The target is a DUF2294 family protein from Actinomycetota: MPDRHHSSQQSIASEIAALYKSHYGRGPTSVAVHVVPGAVVCILEDVNSPTQASLLRYGAVDVADATHQRLQIGMADEMRSIVERAVGRPVRVYVPGFNAEDGATTDTFLLDPEEFPA

The starting design is a 94-residue minibinder: SIKEFLKELMDKFANSGVLDYFDTVPLFILIQKDSPYYDPNMTDEELEEIAKPLVKEFQKKIEKLTGKKWKLNLDVYSDEFNRVVKIKIERIKN

Modelled complex:
């Protein structure tokens, strides 16, 4: 039976949202966590900071995208650690995605292949 | 209002098409404690009761959109930054 408050997906959602809050000043309004063979995919909504929202109003979409991506690079080690702890498997690569105009972010974690027997 | 906020996010997820590709999704709706949707005088249990009928309408919507049957489990809790409305969405096999 799963723990109501402490499943691995719950830990991923909580800790990733906290990282965005810490680094961007604002967390997402929702996180959907998808676990598939070989990957964990997180879809986050509304992660734009007030600064990024202002940049979008001024038509500076490329600056908003670049700023977000640079911060994702800075969070990469923490992002990998969150998922590795939650799923008990090494993360081979972290692939962030961001669309500033929509405010949606994907955080994709490709996992090492499972060991025998699968 | 909190009801409108929750419904908007549930509708956004339902219209995303994600459930065409997954049989199980935990959706976490996050009410940031520094946002206008957070009421420090409301308990997690009170919000859970408010969310229940919204989750029932959400279930009807995703069943209509996907043509599949789904079991939804609702849990409301709080962490450091957010009050969380967790909806675990699981396909019921026919």

The site spans a target helix, carrying Q9, Q10, A13, S14, A18 and K21, and a neighbouring strand running from T29 to H34. The binder's first strand pairs with that strand through backbone hydrogen bonds, while its first helix reaches the target's T29, E45 and D46. Every structure and outcome here is computed, and no binding has been measured. Each mutant is compared with the parent, the best design so far.

## Mutant 1: F28M

Does F28M raise, lower or preserve predicted binding?

Prediction: It lowers it. F28, on the binder's first strand, lies against the target's Q9, Q10, A13 and V33, and its backbone bonds to V31. With methionine, no reliable pose emerges. A flexible chain probably fills this space less well than a flat ring.

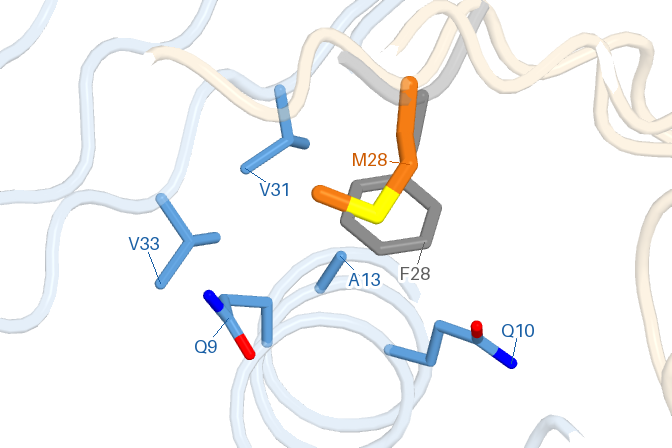
F28M beside target Q9, Q10, A13, V31 and V33, with the old side chain gray, the new one orange and target residues blue. The close-ups each come from a single predicted structure, whose polar contacts are dashed; only those that persist from model to model count as bonds in the text.

## Mutant 2: Q32K

What is the effect of Q32K on predicted binding?

Prediction: Strongly negative. Binder Q32, further along that strand, rests on target G27 and hydrogen-bonds to its backbone. The lysine mutant's placement is uncertain, perhaps because a positive charge now sits near the target's K21 and R26.

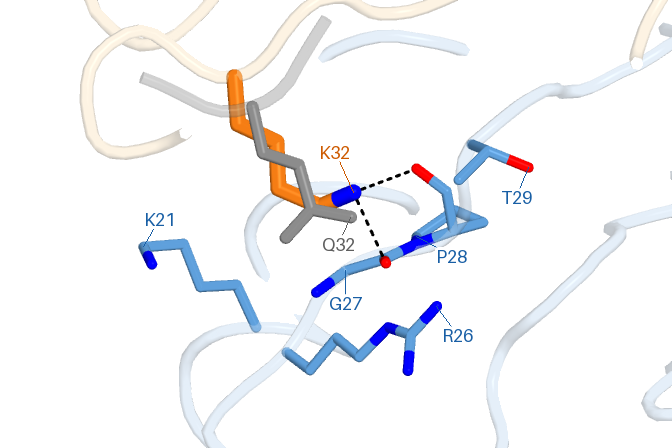
Q32K with target K21, R26, G27, P28 and T29.

## Mutant 3: F28L

Is F28L expected to bind worse than the parent?

Prediction: Yes, far worse. The ring's packing between target helix and strand gives way to an unresolved pose. Leucine is hydrophobic too, so shape and reach seem to matter.

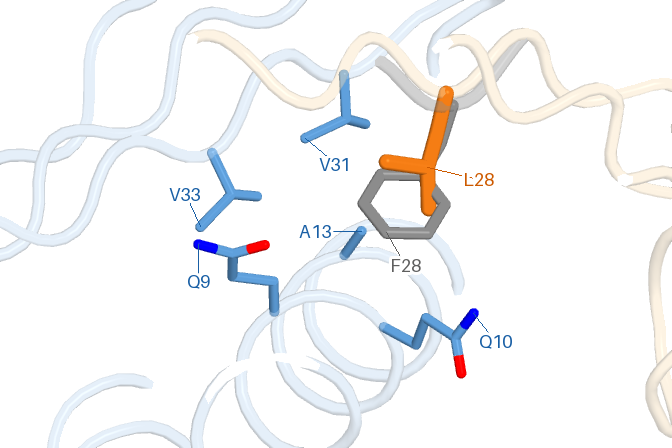
F28L with target Q9, Q10, A13, V31 and V33.

## Mutant 4: F28Y

Would you say F28Y pushes predicted affinity up or down?

Prediction: Neither, it seems. Tyrosine keeps phenylalanine's contacts and adds a hydrogen bond to the backbone of target Q10. That bond may only repay the cost of taking the hydroxyl out of water. The parent keeps F28.

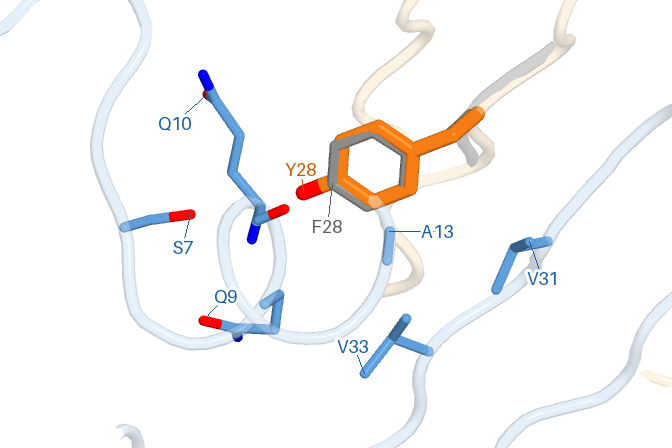
F28Y with target S7, Q9, Q10, A13, V31 and V33.

## Mutant 5: F28S

Does F28S raise, lower or preserve modelled binding?

Prediction: It lowers it sharply. Serine is too small to span target Q9, Q10, A13 and V33, and the complex cannot be modelled with confidence. Among the side chains tried here, only aromatic ones hold the pose.

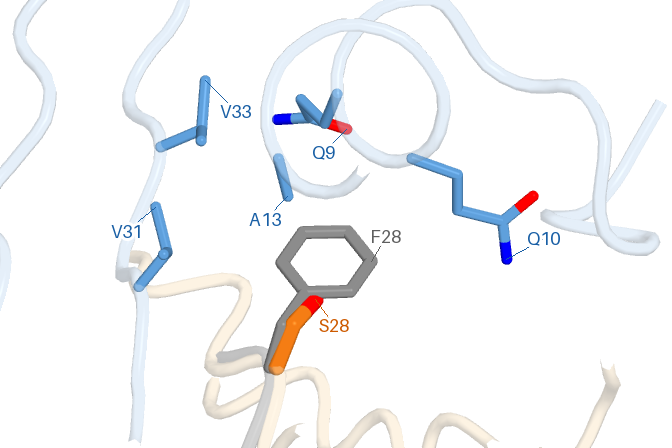
F28S with target Q9, Q10, A13, V31 and V33.

## Mutant 6: Q32V and D79Y

What do Q32V and D79Y together do to predicted binding?

Prediction: The effect is strongly negative. In the parent, Q32 hydrogen-bonds to target G27, and D79, in a binder loop, to target S14. Valine's side chain cannot hydrogen-bond, tyrosine is much bulkier than aspartate, and no dependable pose remains. The blame cannot be divided between them.

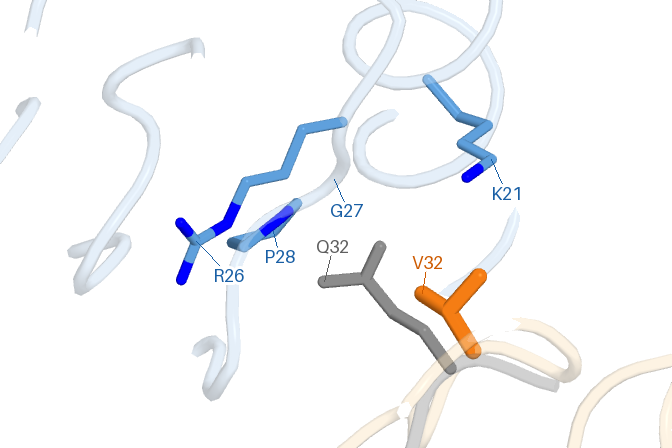
Q32V, laid onto the parent's pose, with target K21, R26, G27 and P28.

## Mutant 7: D79F

Is D79F predicted to bind worse than the parent?

Prediction: Yes, it is worse. Phenylalanine cannot replace aspartate's hydrogen bond to target S14, and the docking becomes uncertain. This spot appears to suit a small polar partner.

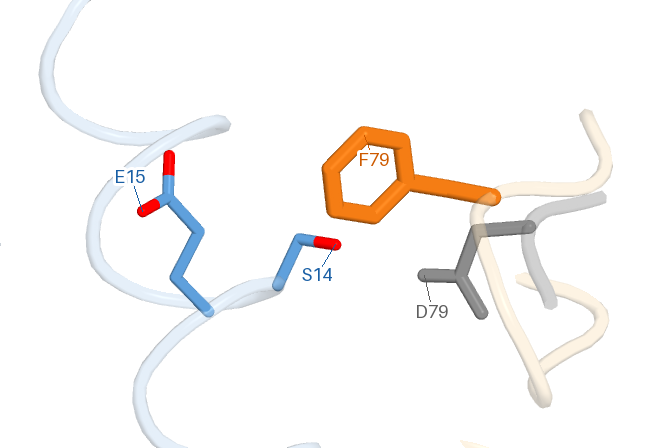
D79F, laid onto the parent's pose, with target S14 and E15.

## Mutant 8: F13Q

In your opinion, does F13Q move predicted affinity up or down?

Prediction: Neither. F13, in the binder's first helix, only grazes target A32, and glutamine does the same. There seems to be little contact to lose, and the parent stays unchanged.

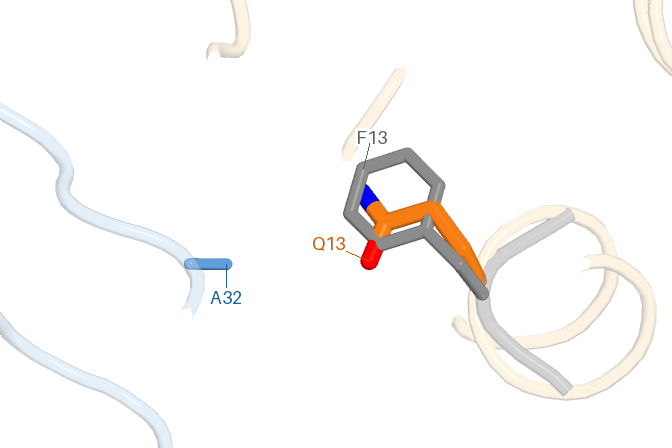
F13Q with target A32.

## Mutant 9: F28S and L30N

Do F28S and L30N together raise, lower or preserve predicted binding?

Prediction: They lower it. Besides the F28 ring, the binder loses L30, a strand residue that leans on target P28 and T29 and pairs with the T29 backbone. No clear pose survives. F28S is damaging alone, so this says little about L30N.

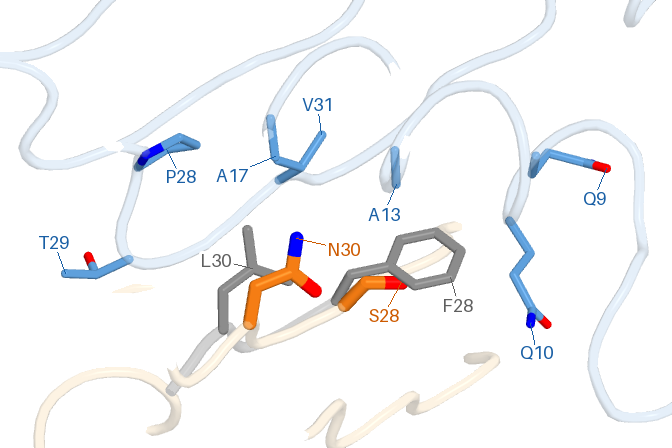
F28S and L30N, laid onto the parent's pose, with target Q9, Q10, A13, A17, P28, T29 and V31.

## Mutant 10: K12Q

What is the effect of K12Q on computed binding?

Prediction: Strongly negative. From the binder's first helix, K12 lies against target E45 and forms salt bridges with E45 and D46. Neutral glutamine cannot make these, and the pose is left in doubt. The acidic patch apparently needs a positive partner.

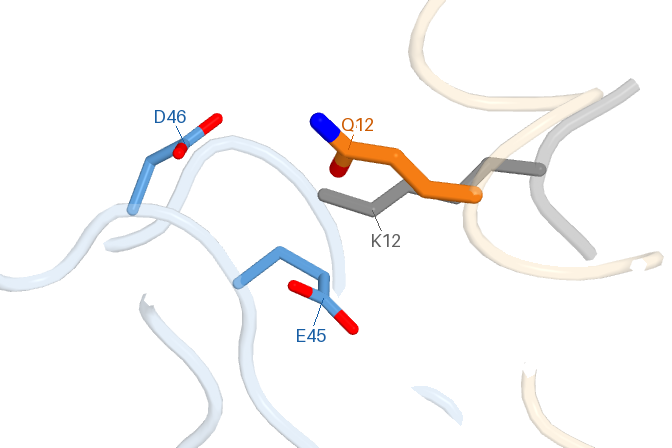
K12Q with target E45 and D46.

## Mutant 11: F13V

Is F13V expected to bind worse than the parent?

Prediction: Yes. F13 only brushes target A32, yet valine leaves no trustworthy pose, which the contacts do not explain. Since glutamine is tolerated, one possibility is that β-branched valine suits the binder's helix poorly.

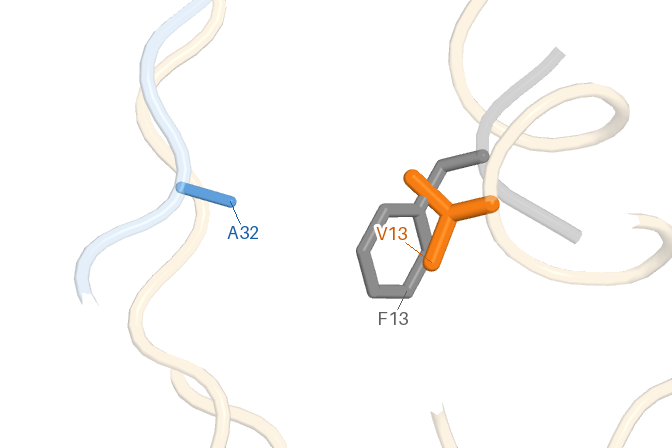
F13V with target A32.

## Mutant 12: L9D

Which way would you expect L9D to push affinity?

Prediction: Down, a long way. L9, in the binder's first helix, rests on target T29, and with aspartate the binder finds no settled position. A negative charge near target D46 may be repelled.

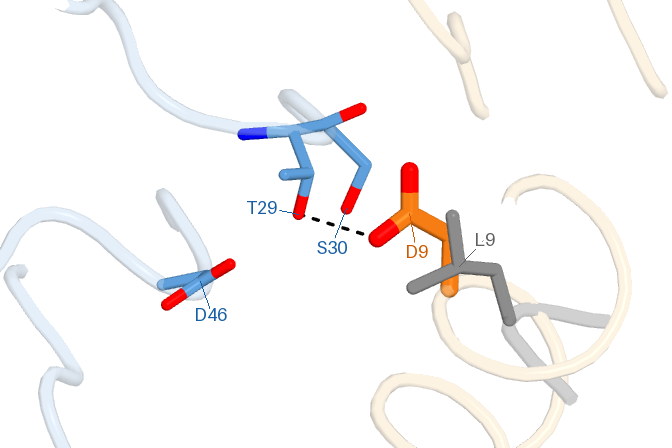
L9D with target T29, S30 and D46.

## Mutant 13: E8K and L9N

Do E8K and L9N together raise, lower or preserve predicted binding?

Prediction: They raise it. Binder N9 hydrogen-bonds to target T29, where leucine only packed. Asparagine resembles aspartate without the charge, which fits the idea that charge is the trouble in L9D. Helix position 8 makes no lasting target contact before or after, though lysine could complement the acidic patch from a distance. Neither substitution is tested alone, and both enter the new parent.

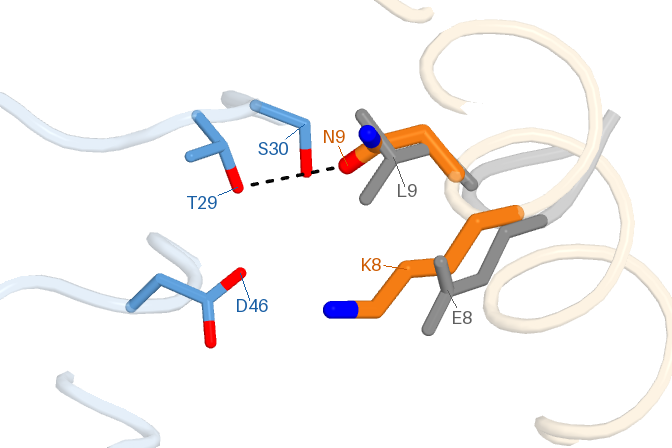
L9N and E8K with target T29, S30 and D46.

## Mutant 14: P26T

What is the effect of P26T on predicted binding?

Prediction: Strongly positive. P26, on the binder's first strand, packs against target Q9 and V33. Threonine instead hydrogen-bonds to Q9, and keeps the backbone bond to V33. Binder F13 and L27 now settle against target A32, and binder T24 gains a backbone hydrogen bond to H34. Proline fits strands poorly and threonine fits them well, so the whole pairing probably becomes more regular. P26T is carried forward.

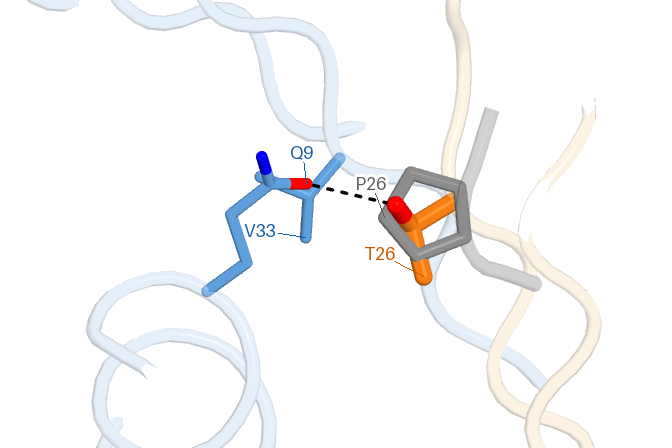
P26T with target Q9 and V33.

## Mutant 15: S78E

Is S78E predicted to bind worse than the parent?

Prediction: No, it is about equivalent. Neither residue at this position on the binder's second strand holds a target contact. Elsewhere, binder F22 picks up packing against target V36, with no evident benefit. S78 stays.

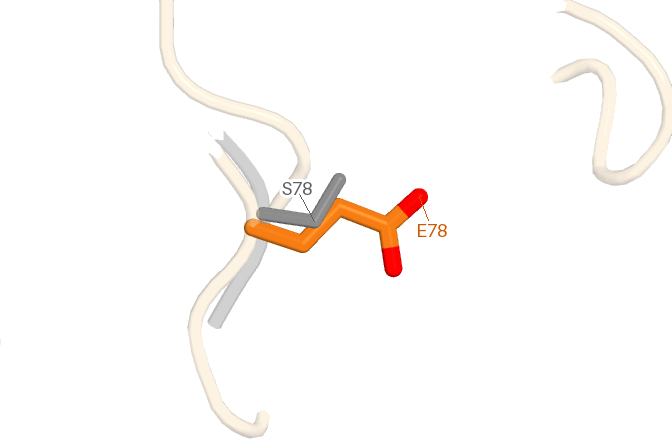
S78E, with no target residue close enough to be drawn.

## Mutant 16: D79F

On the current parent, would you say D79F pushes predicted affinity up or down?

Prediction: Far down. Phenylalanine lies against target S14 but loses the hydrogen bond. Binder F81 also slips off target A18, although binder V25 gains contact with A32. The ring may disturb the loop, and the stronger modelled interface does not make up for it.

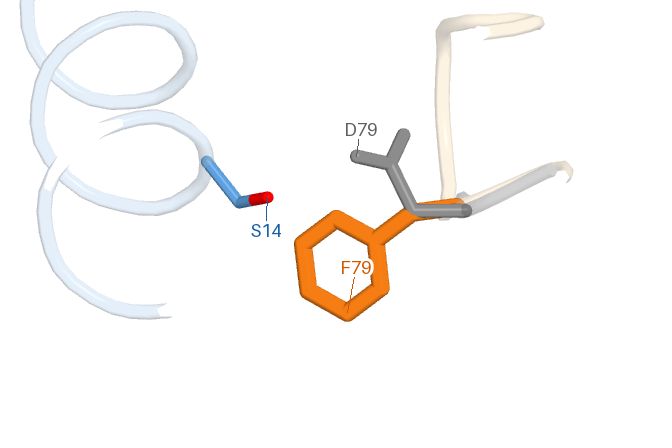
D79F with target S14.

## Mutant 17: L27M

Does L27M raise, lower or preserve modelled binding?

Prediction: It lowers it. L27, on the binder's first strand, sits against target A32, whereas methionine only skims V31 and A32. Branched leucine probably covers the small alanine more snugly.

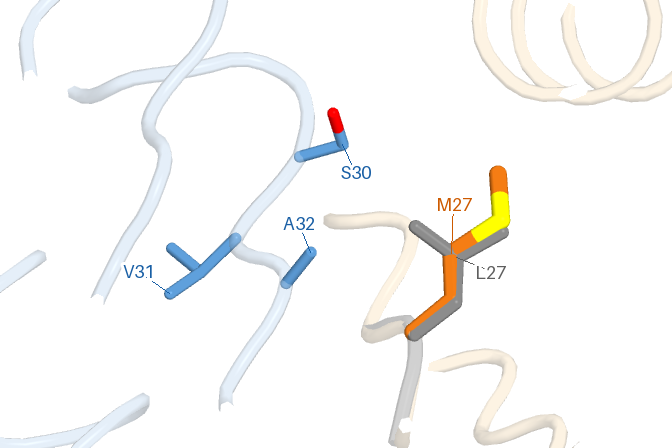
L27M with target S30, V31 and A32.

## Mutant 18: F22I

What is the effect of F22I on predicted binding?

Prediction: Positive. In the loop before the binder's first strand, isoleucine keeps phenylalanine's contact with target H34, and binder V25 now packs against target A32. The smaller side chain may let the strand sit closer, though that V25 contact also appears with D79F and cannot be the whole explanation. F22I joins the parent.

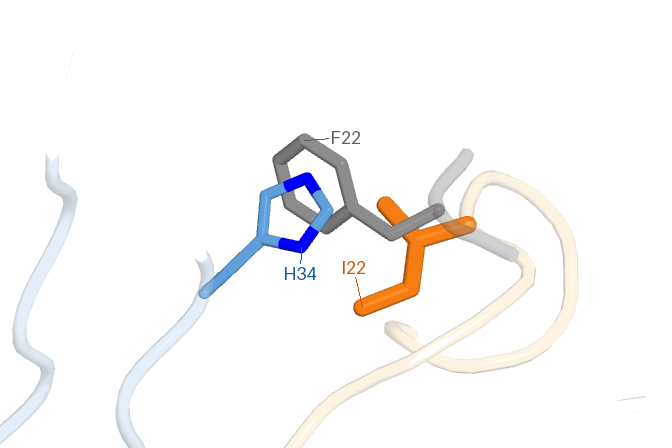
F22I with target H34.

## Mutant 19: K68R

Is K68R expected to bind worse than the parent?

Prediction: No, it is much the same. This binder loop position keeps its positive charge and makes no persistent target contact either way. K68 stays.

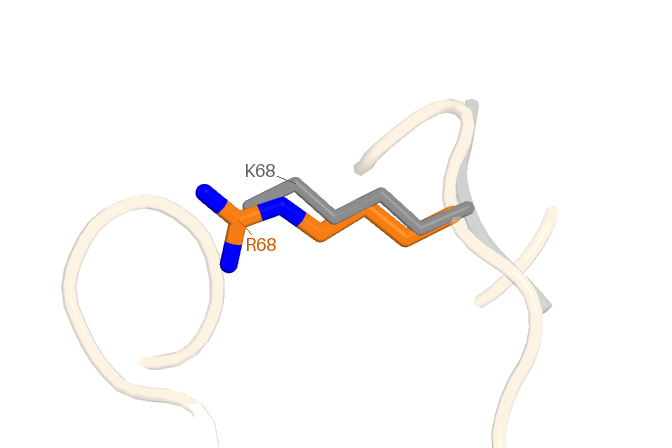
K68R, with no target residue close enough to be drawn.

## What the target wants

The best design carries E8K, L9N, F22I and P26T: SIKEFLKKNMDKFANSGVLDYIDTVTLFILIQKDSPYYDPNMTDEELEEIAKPLVKEFQKKIEKLTGKKWKLNLDVYSDEFNRVVKIKIERIKN

Its interface is modelled with confidence, and its predicted binding is far better than the starting design's.

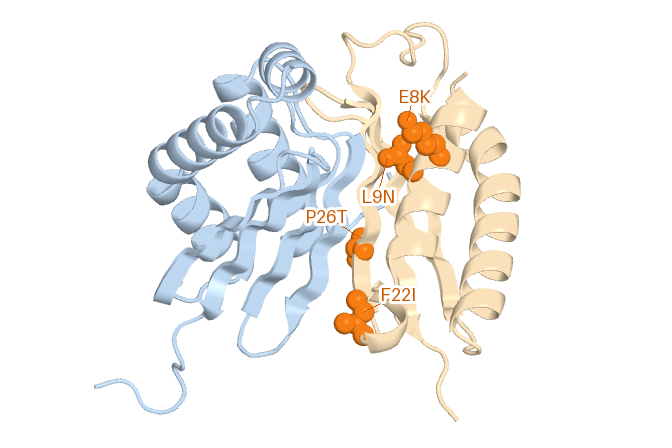
The final complex, with the target pale blue, the binder pale orange and side chains that differ from the start as orange spheres.

The predictions favor a binder strand that pairs with the target's backbone from T29 to H34. On that strand they favor threonine over proline at 26, facing target Q9; leucine at 27, over A32; an aromatic ring at 28, between the target's helix and strand; and glutamine at 32, reaching the backbone of G27 and P28. Just before the strand, isoleucine at 22 suits target H34.

Around this core they favor matched polar partners: lysine at binder position 12 for target E45 and D46, aspartate at 79 for S14, and asparagine at 9 for T29, the last tested only alongside K8. Salt bridges from binder D34 to target K21 and from binder D75 to target R4 also appear in the model, but no mutant probes them.

The predictions argue against non-aromatic replacements at binder position 28, lysine at 32, methionine at 27, valine at 13, a negative charge at 9, loss of the charge at 12 and a bulky ring at 79. The substitutions tried at 68 and 78, which lack steady target contact, make little predicted difference.